User: The target is a histidine biosynthesis protein from Gammaproteobacteria.

Target sequence: MQIIPVIDLKDHHVVHAVKGNRAEYVPVRSSLCKEPDIDRVIEAFLSLYDFKMFYIADLNAITACESVHQSFLLDVFRRYPDRQFWVDSGNHAVQRYFQGFANYLPVIGSESLIDDDVEHIERLSEDFVLSLDYSANGRLGSSLIFDNPKLWPNAIIIMTLAQVGSELGPDFAKLDYYCREFPEKRIIAAGGIRHKQDLVELQKIGVNDVLIASALHSGALSENDIKQIANNEFE

Starting minibinder: GITEEEYRRRALEIIREIIEEFKDEGLLSDSDLDELEEIALKRARKGFDEGEFDDEDQMVQFLRAFIYRLFRVKIIELYGSF

The two are predicted to dock like this:
Amino acid sequence: MQIIPVIDLKDHHVVHAVKGNRAEYVPVRSSLCKEPDIDRVIEAFLSLYDFKMFYIADLNAITACESVHQSFLLDVFRRYPDRQFWVDSGNHAVQRYFQGFANYLPVIGSESLIDDDVEHIERLSEDFVLSLDYSANGRLGSSLIFDNPKLWPNAIIIMTLAQVGSELGPDFAKLDYYCREFPEKRIIAAGGIRHKQDLVELQKIGVNDVLIASALHSGALSENDIKQIANNEFE
Amino acid sequence: GITEEEYRRRALEIIREIIEEFKDEGLLSDSDLDELEEIALKRARKGFDEGEFDDEDQMVQFLRAFIYRLFRVKIIELYGSF
């Protein structure tokens, strides 16, 4: 199973929510990393395991539709040429600044698409990662992308926001559905990963890729757990 | 054409309907939801000034997507990342 660490980027710093502090993004609150610098956070993840891929959410780009991190992220890609970066910048037009880098792919979320955007998504072909986004109340964004799998790239994130940072666990039923209905697609789980047993259950249903932040920062996944899962040494 | 006042009034109605959907999820306070509404209204005003939308359906889809992105960021701020 491939574990993909998640990095939330705001104003040139890695941020992570602090329980009970509603107005602040704070530095990583774990023994893993105490410094908000992205190189320090990446190196801290690499001290746990030789992760080949990272997911970056550019929070400034997502909310403002403008990126303040263009040159910042280009420099990250250059410093880590042997690592792949999946970057969510809210819309694909902002992500054009990174086109042509061998170790970058844009993430395009359904929550950021209207029907007109779906008509243009064909120009990206297999040059992106699609996120199919869900709230507790259902699908988010244009139904055209959900209802037209022919437009999907190979890599599909199933993003379940109700499970993000919660103790509810992954949405196993939804992930099982996607793995069964689209066995040729690379289905990536996102939201609700609590511990090693969640990863074991995901593997059984055919999920081989997962986005994780909270369980890595908290130590709920030990170095030994990460090694066993990443090396396919399931119990 | 639609006047700026009519557009703003209609945009506010749409924004409030969308915000009410997220209120039912129970993850955000009334203060957080008010913040999202204010940000969405400013974005809707920009869309009118720049002539971004061909019709109301396109505006509704855009505002829903925009408020959703704001909701996701706020959830990450309050409850953490994936």

All structures and outcomes here are computed, so a prediction rather than an assay decides each verdict.

What's the likely effect of changing binder Asp32 to Asn? It sits in helix 2 and forms a salt bridge with target Arg22.

Reply: Likely no real change in predicted binding. Asn32 loses the bridge and finds no steady partner, which suggests this charge pair contributes little. The starting design remains the baseline.

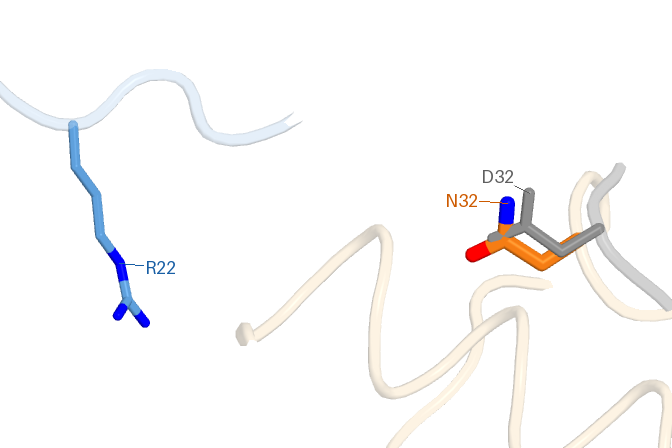
Binder Asp32 to Asn beside target Arg22, with the old side chain gray, the new one orange and the target blue. These views use one predicted model apiece and draw its polar contacts as dashes; a bond that most other predictions lack is treated as absent in the text.

User: Predict how binder Glu25 to Ile plus Ala65 to Trp affects complex formation. Loop residue Glu25 hydrogen-bonds to target Ser135 and rests on Ala136, while Ala65 in helix 3 grazes target Glu111 and Ser112.

Reply: Complex formation is predicted to be disfavoured, so the baseline stays. The mutant cannot be placed reliably on the target. Losing the hydrogen bond or crowding in a bulky ring could each be responsible.

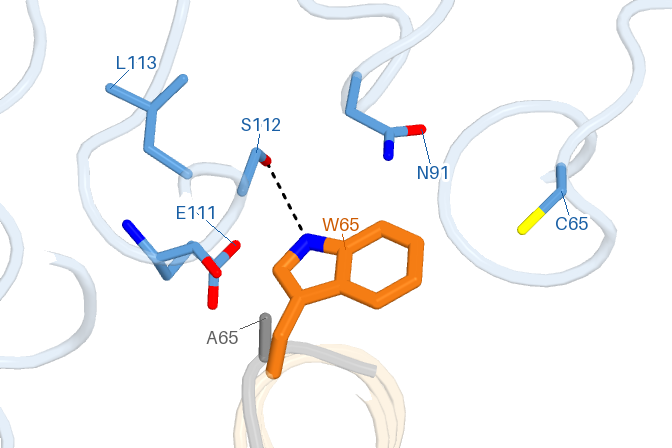
Binder Ala65 to Trp near target Asn91, Glu111 and Ser112.

User: Up, down or flat: how does binder Gly80 to Phe affect binding? This glycine, in the tail loop, lightly touches target Ala17 and Val164.

Reply: Far down in the prediction, and the edit is dropped. No dependable bound arrangement emerges. The tail may have no room for a ring here, or may need glycine's backbone flexibility.

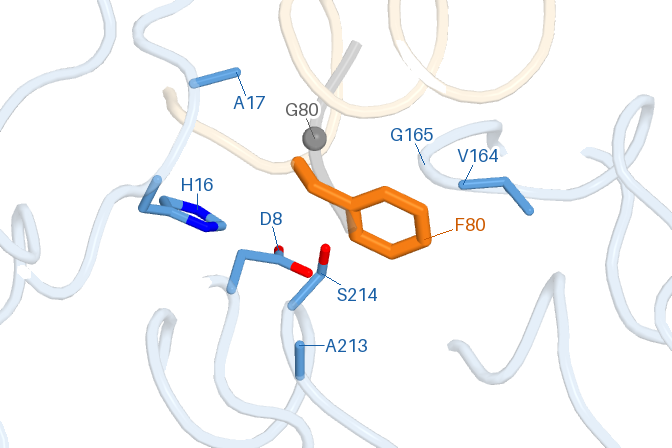
Binder Gly80 to Phe, overlaid on the earlier design's pose, near target Ala17, Val164 and Gly165.

User: Is binding enhanced by binder Glu77 to Gly with Leu78 to Asn, both in helix 3? Glu77 forms a salt bridge with target Lys10 and meets target Tyr25 through packing and a backbone hydrogen bond. Leu78 lies against target Arg22.

Reply: No, predicted binding is diminished, and neither edit is kept. The mutant's placement is uncertain. Both edits remove contact surface, and glycine tends to loosen helices, but their effects cannot be separated.

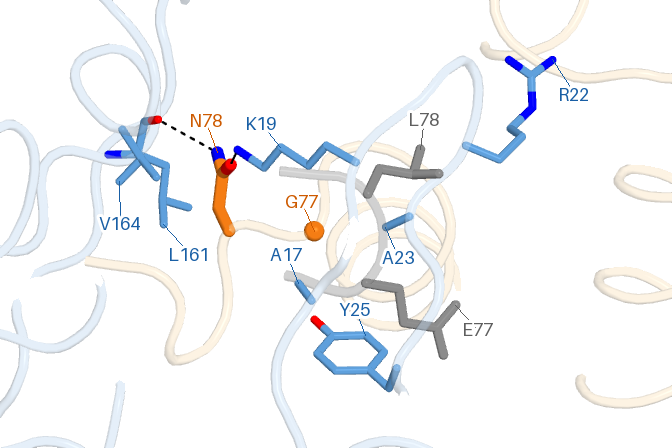
Binder Glu77 to Gly and Leu78 to Asn near target Arg22 and Tyr25.

User: Determine whether binding rises after binder Phe82 to Ala. This terminal residue nestles against target Val6, Tyr55, Met159, Val164 and Leu211, with backbone hydrogen bonds to target Ala213 and Ser214.

Reply: Yes, it is predicted to rise, and this mutant becomes the baseline. Ala82 retains only the backbone bond to target Ser214, so its contacts don't explain the gain. Perhaps a smaller end residue lets the rest of the binder settle more comfortably.

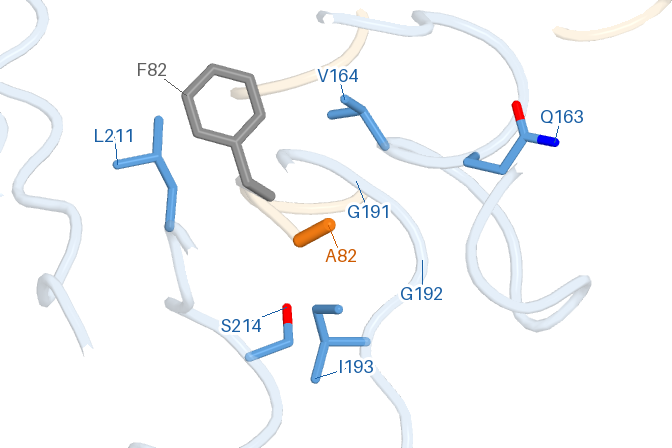
Binder Phe82 to Ala near target Val164, Leu211 and Ser214.

User: What's the likely effect of binder Tyr68 to Leu with Ile76 to Tyr? In helix 3, Tyr68 now leans on target Leu140, and Ile76 on target Asp8 and Leu59.

Reply: A large loss in binding is predicted, so the baseline holds. The model finds no convincing complex. Tyrosine may be too big at 76, or leucine may poorly replace the ring at 68.

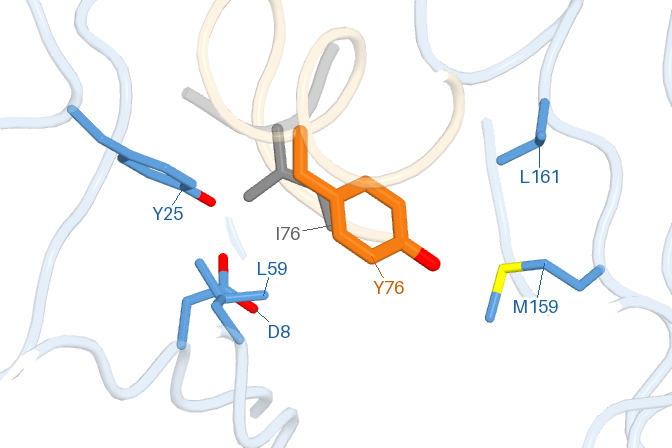
Binder Ile76 to Tyr near target Asp8, Tyr25 and Leu59.

User: Predict what binder Leu78 to Lys does to complex formation. In this baseline, the leucine only brushes target Ala17 and Lys19.

Reply: Complex formation is predicted to be disfavoured, and leucine stays. Lys78 lies against target Arg22, so the likely cost is bringing positive charges together.

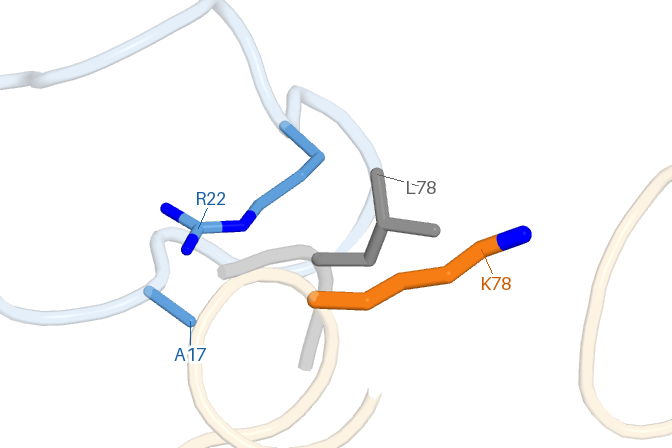
Binder Leu78 to Lys near target Ala17 and Arg22.

User: Up, down or flat for binder Glu25 to Gln? The loop glutamate currently rests against target Ala136.

Reply: Flat, as modelled, leaving the baseline unchanged. Gln25 has no steady target contact. Binder Glu21 gains a hydrogen bond to target Asn137, but binder Phe71 leaves target Leu161 and binder Asp57 approaches the like-charged target Asp115. These shifts may cancel out.

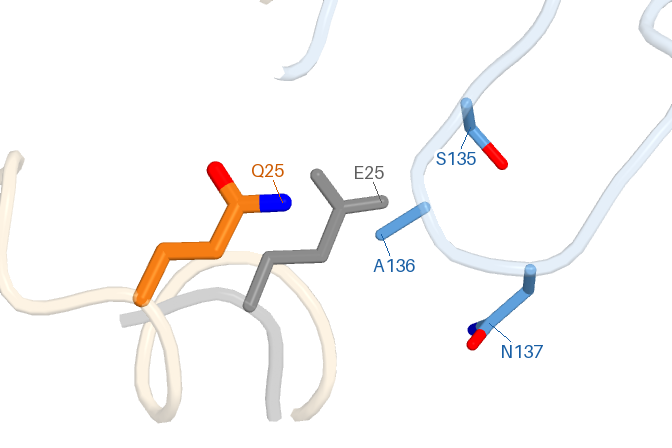
Binder Glu25 to Gln beside target Ser135, Ala136 and Asn137.

User: Is binding enhanced by binder Gln61 to Ile plus Arg69 to Val, in helix 3? Gln61 contacts target Ile114 and Asp115, and Arg69 contacts target Ile62 and Glu111. They hydrogen-bond to the target backbone at Asp115 and Ile62, respectively.

Reply: No, computed binding is diminished, so both edits are discarded. Ile61 still touches target Ile114, and Val69 meets target Ile62, Glu111 and Ser112, but neither side chain can hydrogen-bond. That loss may outweigh gains elsewhere, including a salt bridge from binder Arg72 to target Asp133. Neither edit can be blamed alone.

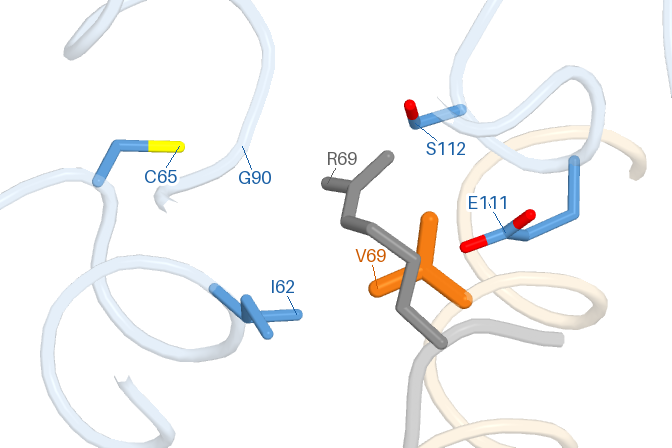
Binder Arg69 to Val near target Ile62, Glu111 and Ser112.

User: Does binding rise after binder Gln58 to Arg? This helix 3 glutamine hydrogen-bonds to target Asp116.

Reply: No, it is predicted to stay flat, and the baseline stands. Arg58 forms a salt bridge with the same aspartate, apparently exchanging one polar contact for another of similar worth.

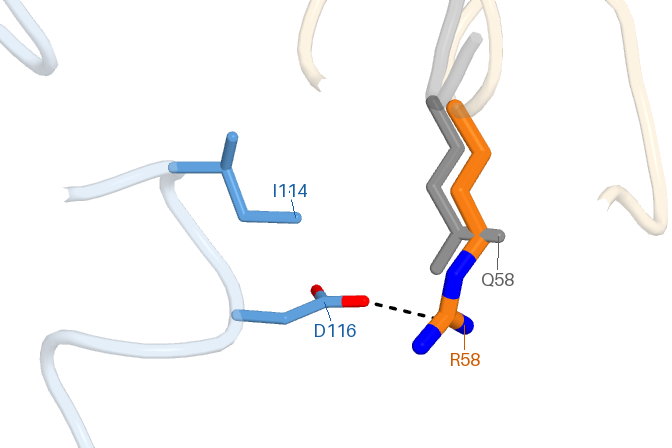
Binder Gln58 to Arg near target Ile114 and Asp116.

User: What's the likely effect of binder Gly80 to Lys, where the tail skims target Ala17 and Val164?

Reply: Likely a large loss in predicted binding, so glycine stays. The bound position is unreliable. A flexible, charged side chain fares as poorly as the aromatic one, pointing to limited space or a backbone shape that needs glycine.

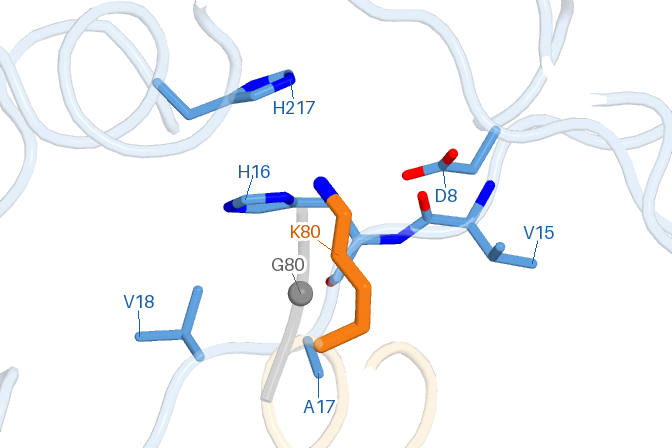
Binder Gly80 to Lys, overlaid on the earlier design's pose, near target Asp8, Val15 and Ala17.

User: Predict complex formation after binder Val73 to Glu with Ile75 to Val. In helix 3, Val73 sits against target Leu59, Ile62 and Thr63, and Ile75 against target Val164.

Reply: It is predicted to be strongly disfavoured, and the baseline is retained. There is no trustworthy complex to inspect. Burying a charge in a largely nonpolar patch is a plausible cause, though shortening residue 75 may also matter.

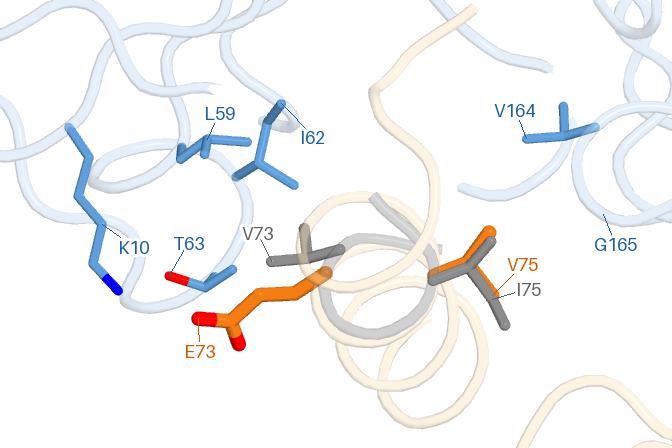
Binder Val73 to Glu and Ile75 to Val near target Leu59, Ile62, Thr63 and Val164.

User: Up, down or flat for binder Arg72 to Lys? This helix 3 arginine forms salt bridges with target Asp88 and Glu111 and lies along target Glu111 and Leu161.

Reply: Far up in the prediction, making this mutant the baseline. Lys72 keeps those contacts and adds a bridge to target Asp133. Its compact charged tip probably fits the acidic cluster better than arginine's broad, flat group. Binder Glu25, Leu27 and Phe71 also gain contacts with target Asn137, Ala162 and Ser135, respectively.

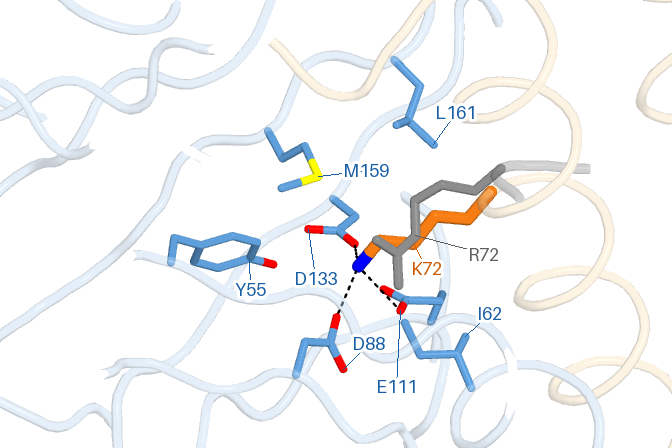
Binder Arg72 to Lys among target Asp88, Glu111, Asp133 and Leu161.

User: Is binding enhanced by binder Leu70 to His plus Glu77 to Leu, in helix 3? Leu70 touches target Thr63, while Glu77 pairs with target Lys10 and rests on target Tyr25.

Reply: Yes, predicted binding is enhanced, and both edits join the baseline. His70 stays against target Thr63 and adds a hydrogen bond to its backbone. Leu77 trades the salt bridge for packing against target Lys10 and Leu59, and binder Phe71 reaches target Leu140. The new bond, the nonpolar contacts or both could explain the gain.

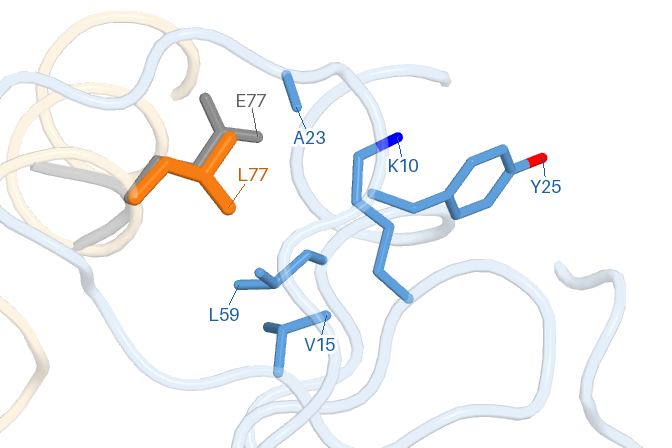
Binder Glu77 to Leu near target Lys10, Tyr25 and Leu59.

User: Determine whether binding rises after binder Ile75 to Leu. The isoleucine now presses against target Leu161.

Reply: No, it is predicted to fall, so isoleucine stays. Leu75 still meets target Leu161, and binder Ser81 gains a backbone hydrogen bond to target Asp8. The contacts don't explain the loss, though isoleucine's branching may fit better.

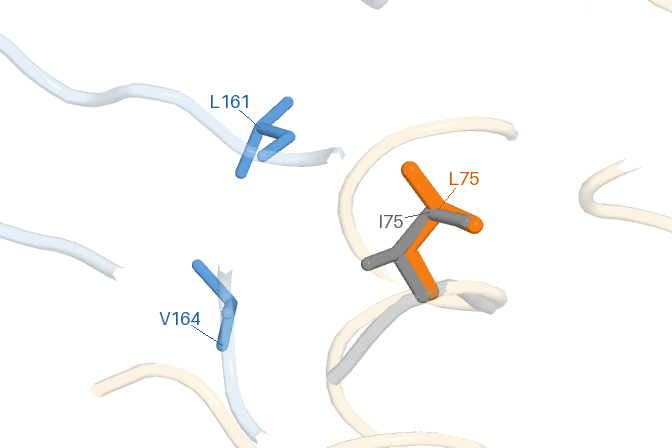
Binder Ile75 to Leu beside target Leu161 and Val164.

User: What's the likely effect of binder Leu78 to Lys on this baseline, where the leucine lies against target Arg22?

Reply: A large loss in binding is expected, and the edit is rejected. Lys78 only grazes target Ala17, Gly20 and Asn21. Binder Phe22 also loses target Leu140, and binder Glu25 loses target Asn137. Repulsion from target Arg22 is again plausible, this time with a packing contact to lose as well.

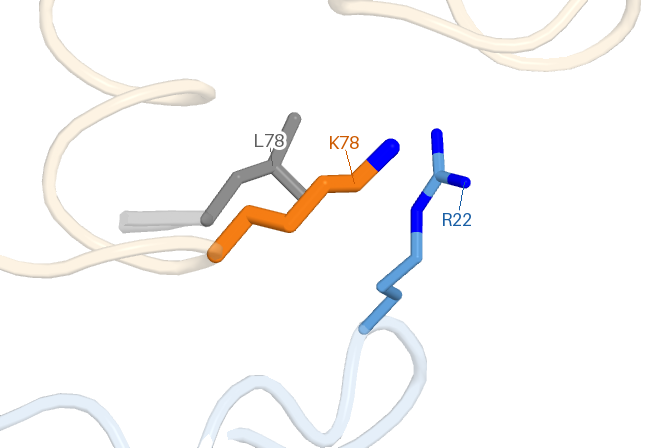
Binder Leu78 to Lys beside target Arg22.

User: Predict complex formation with binder Glu25 to Gln plus Ile75 to Leu. Glu25 now lies along target Ser135, Ala136 and Asn137, hydrogen-bonding to each, and Ile75 touches target Leu161.

Reply: It is predicted to be disfavoured, so the baseline remains. Gln25 keeps the bond to target Ser135 but loses those to the backbone of Ala136 and Asn137. Leu75 still touches target Leu161, while binder Phe71 no longer does. Ile75 to Leu was unfavourable alone, so the glutamine need not be responsible.

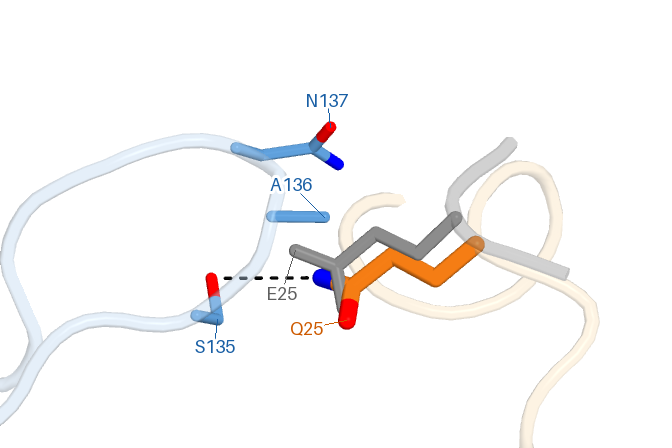
Binder Glu25 to Gln alongside target Ser135, Ala136 and Asn137.

User: Which design is best overall, and what does this target want from a binder?

Reply: The best carries binder Leu70 to His, Arg72 to Lys, Glu77 to Leu and Phe82 to Ala. It is predicted to bind far better than the start, with a confidently modelled interface.

Its sequence: GITEEEYRRRALEIIREIIEEFKDEGLLSDSDLDELEEIALKRARKGFDEGEFDDEDQMVQFLRAFIYRHFKVKIILLYGSA

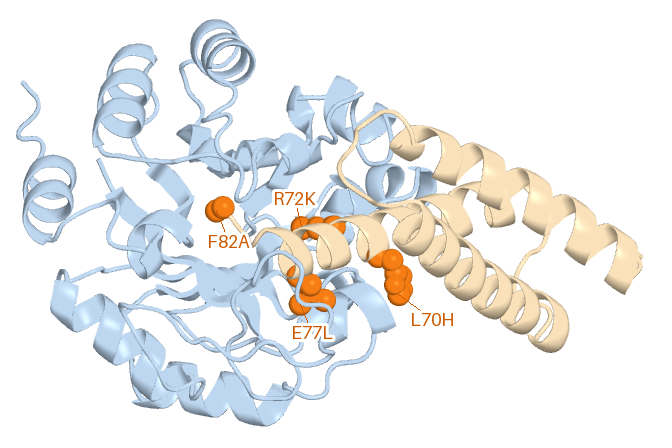
The whole final complex, with the target pale blue, the binder pale orange and side chains that differ from the start as orange spheres.

The predictions favour an interface carried by binder helix 3, with lysine at 72 reaching target Asp88, Glu111 and Asp133. Around it they favour fitted nonpolar side chains: binder Val73, Ile76 and Leu77 against target Leu59, binder Ile75 against target Leu161, and binder Leu78 against target Arg22. The rings of binder Tyr68 and Phe71 cover target Leu140.

The favoured design also hydrogen-bonds to the target backbone through binder Glu25, Gln61, Arg69 and His70, although their separate worth is unsettled, and His70 and Leu77 are supported only as a pair. The binder's tail does best with small residues, glycine at 80 and alanine at 82.

The predictions argue against bulk at binder position 80, lysine at 78 and leucine at 75. Less directly, paired edits warn against a charge at 73, large rings at 65 or 76, and nonpolar replacements at 61 and 69. Salt bridges from binder positions 32 and 58 make little predicted difference, so charge appears most useful where it fits the target's acidic cluster.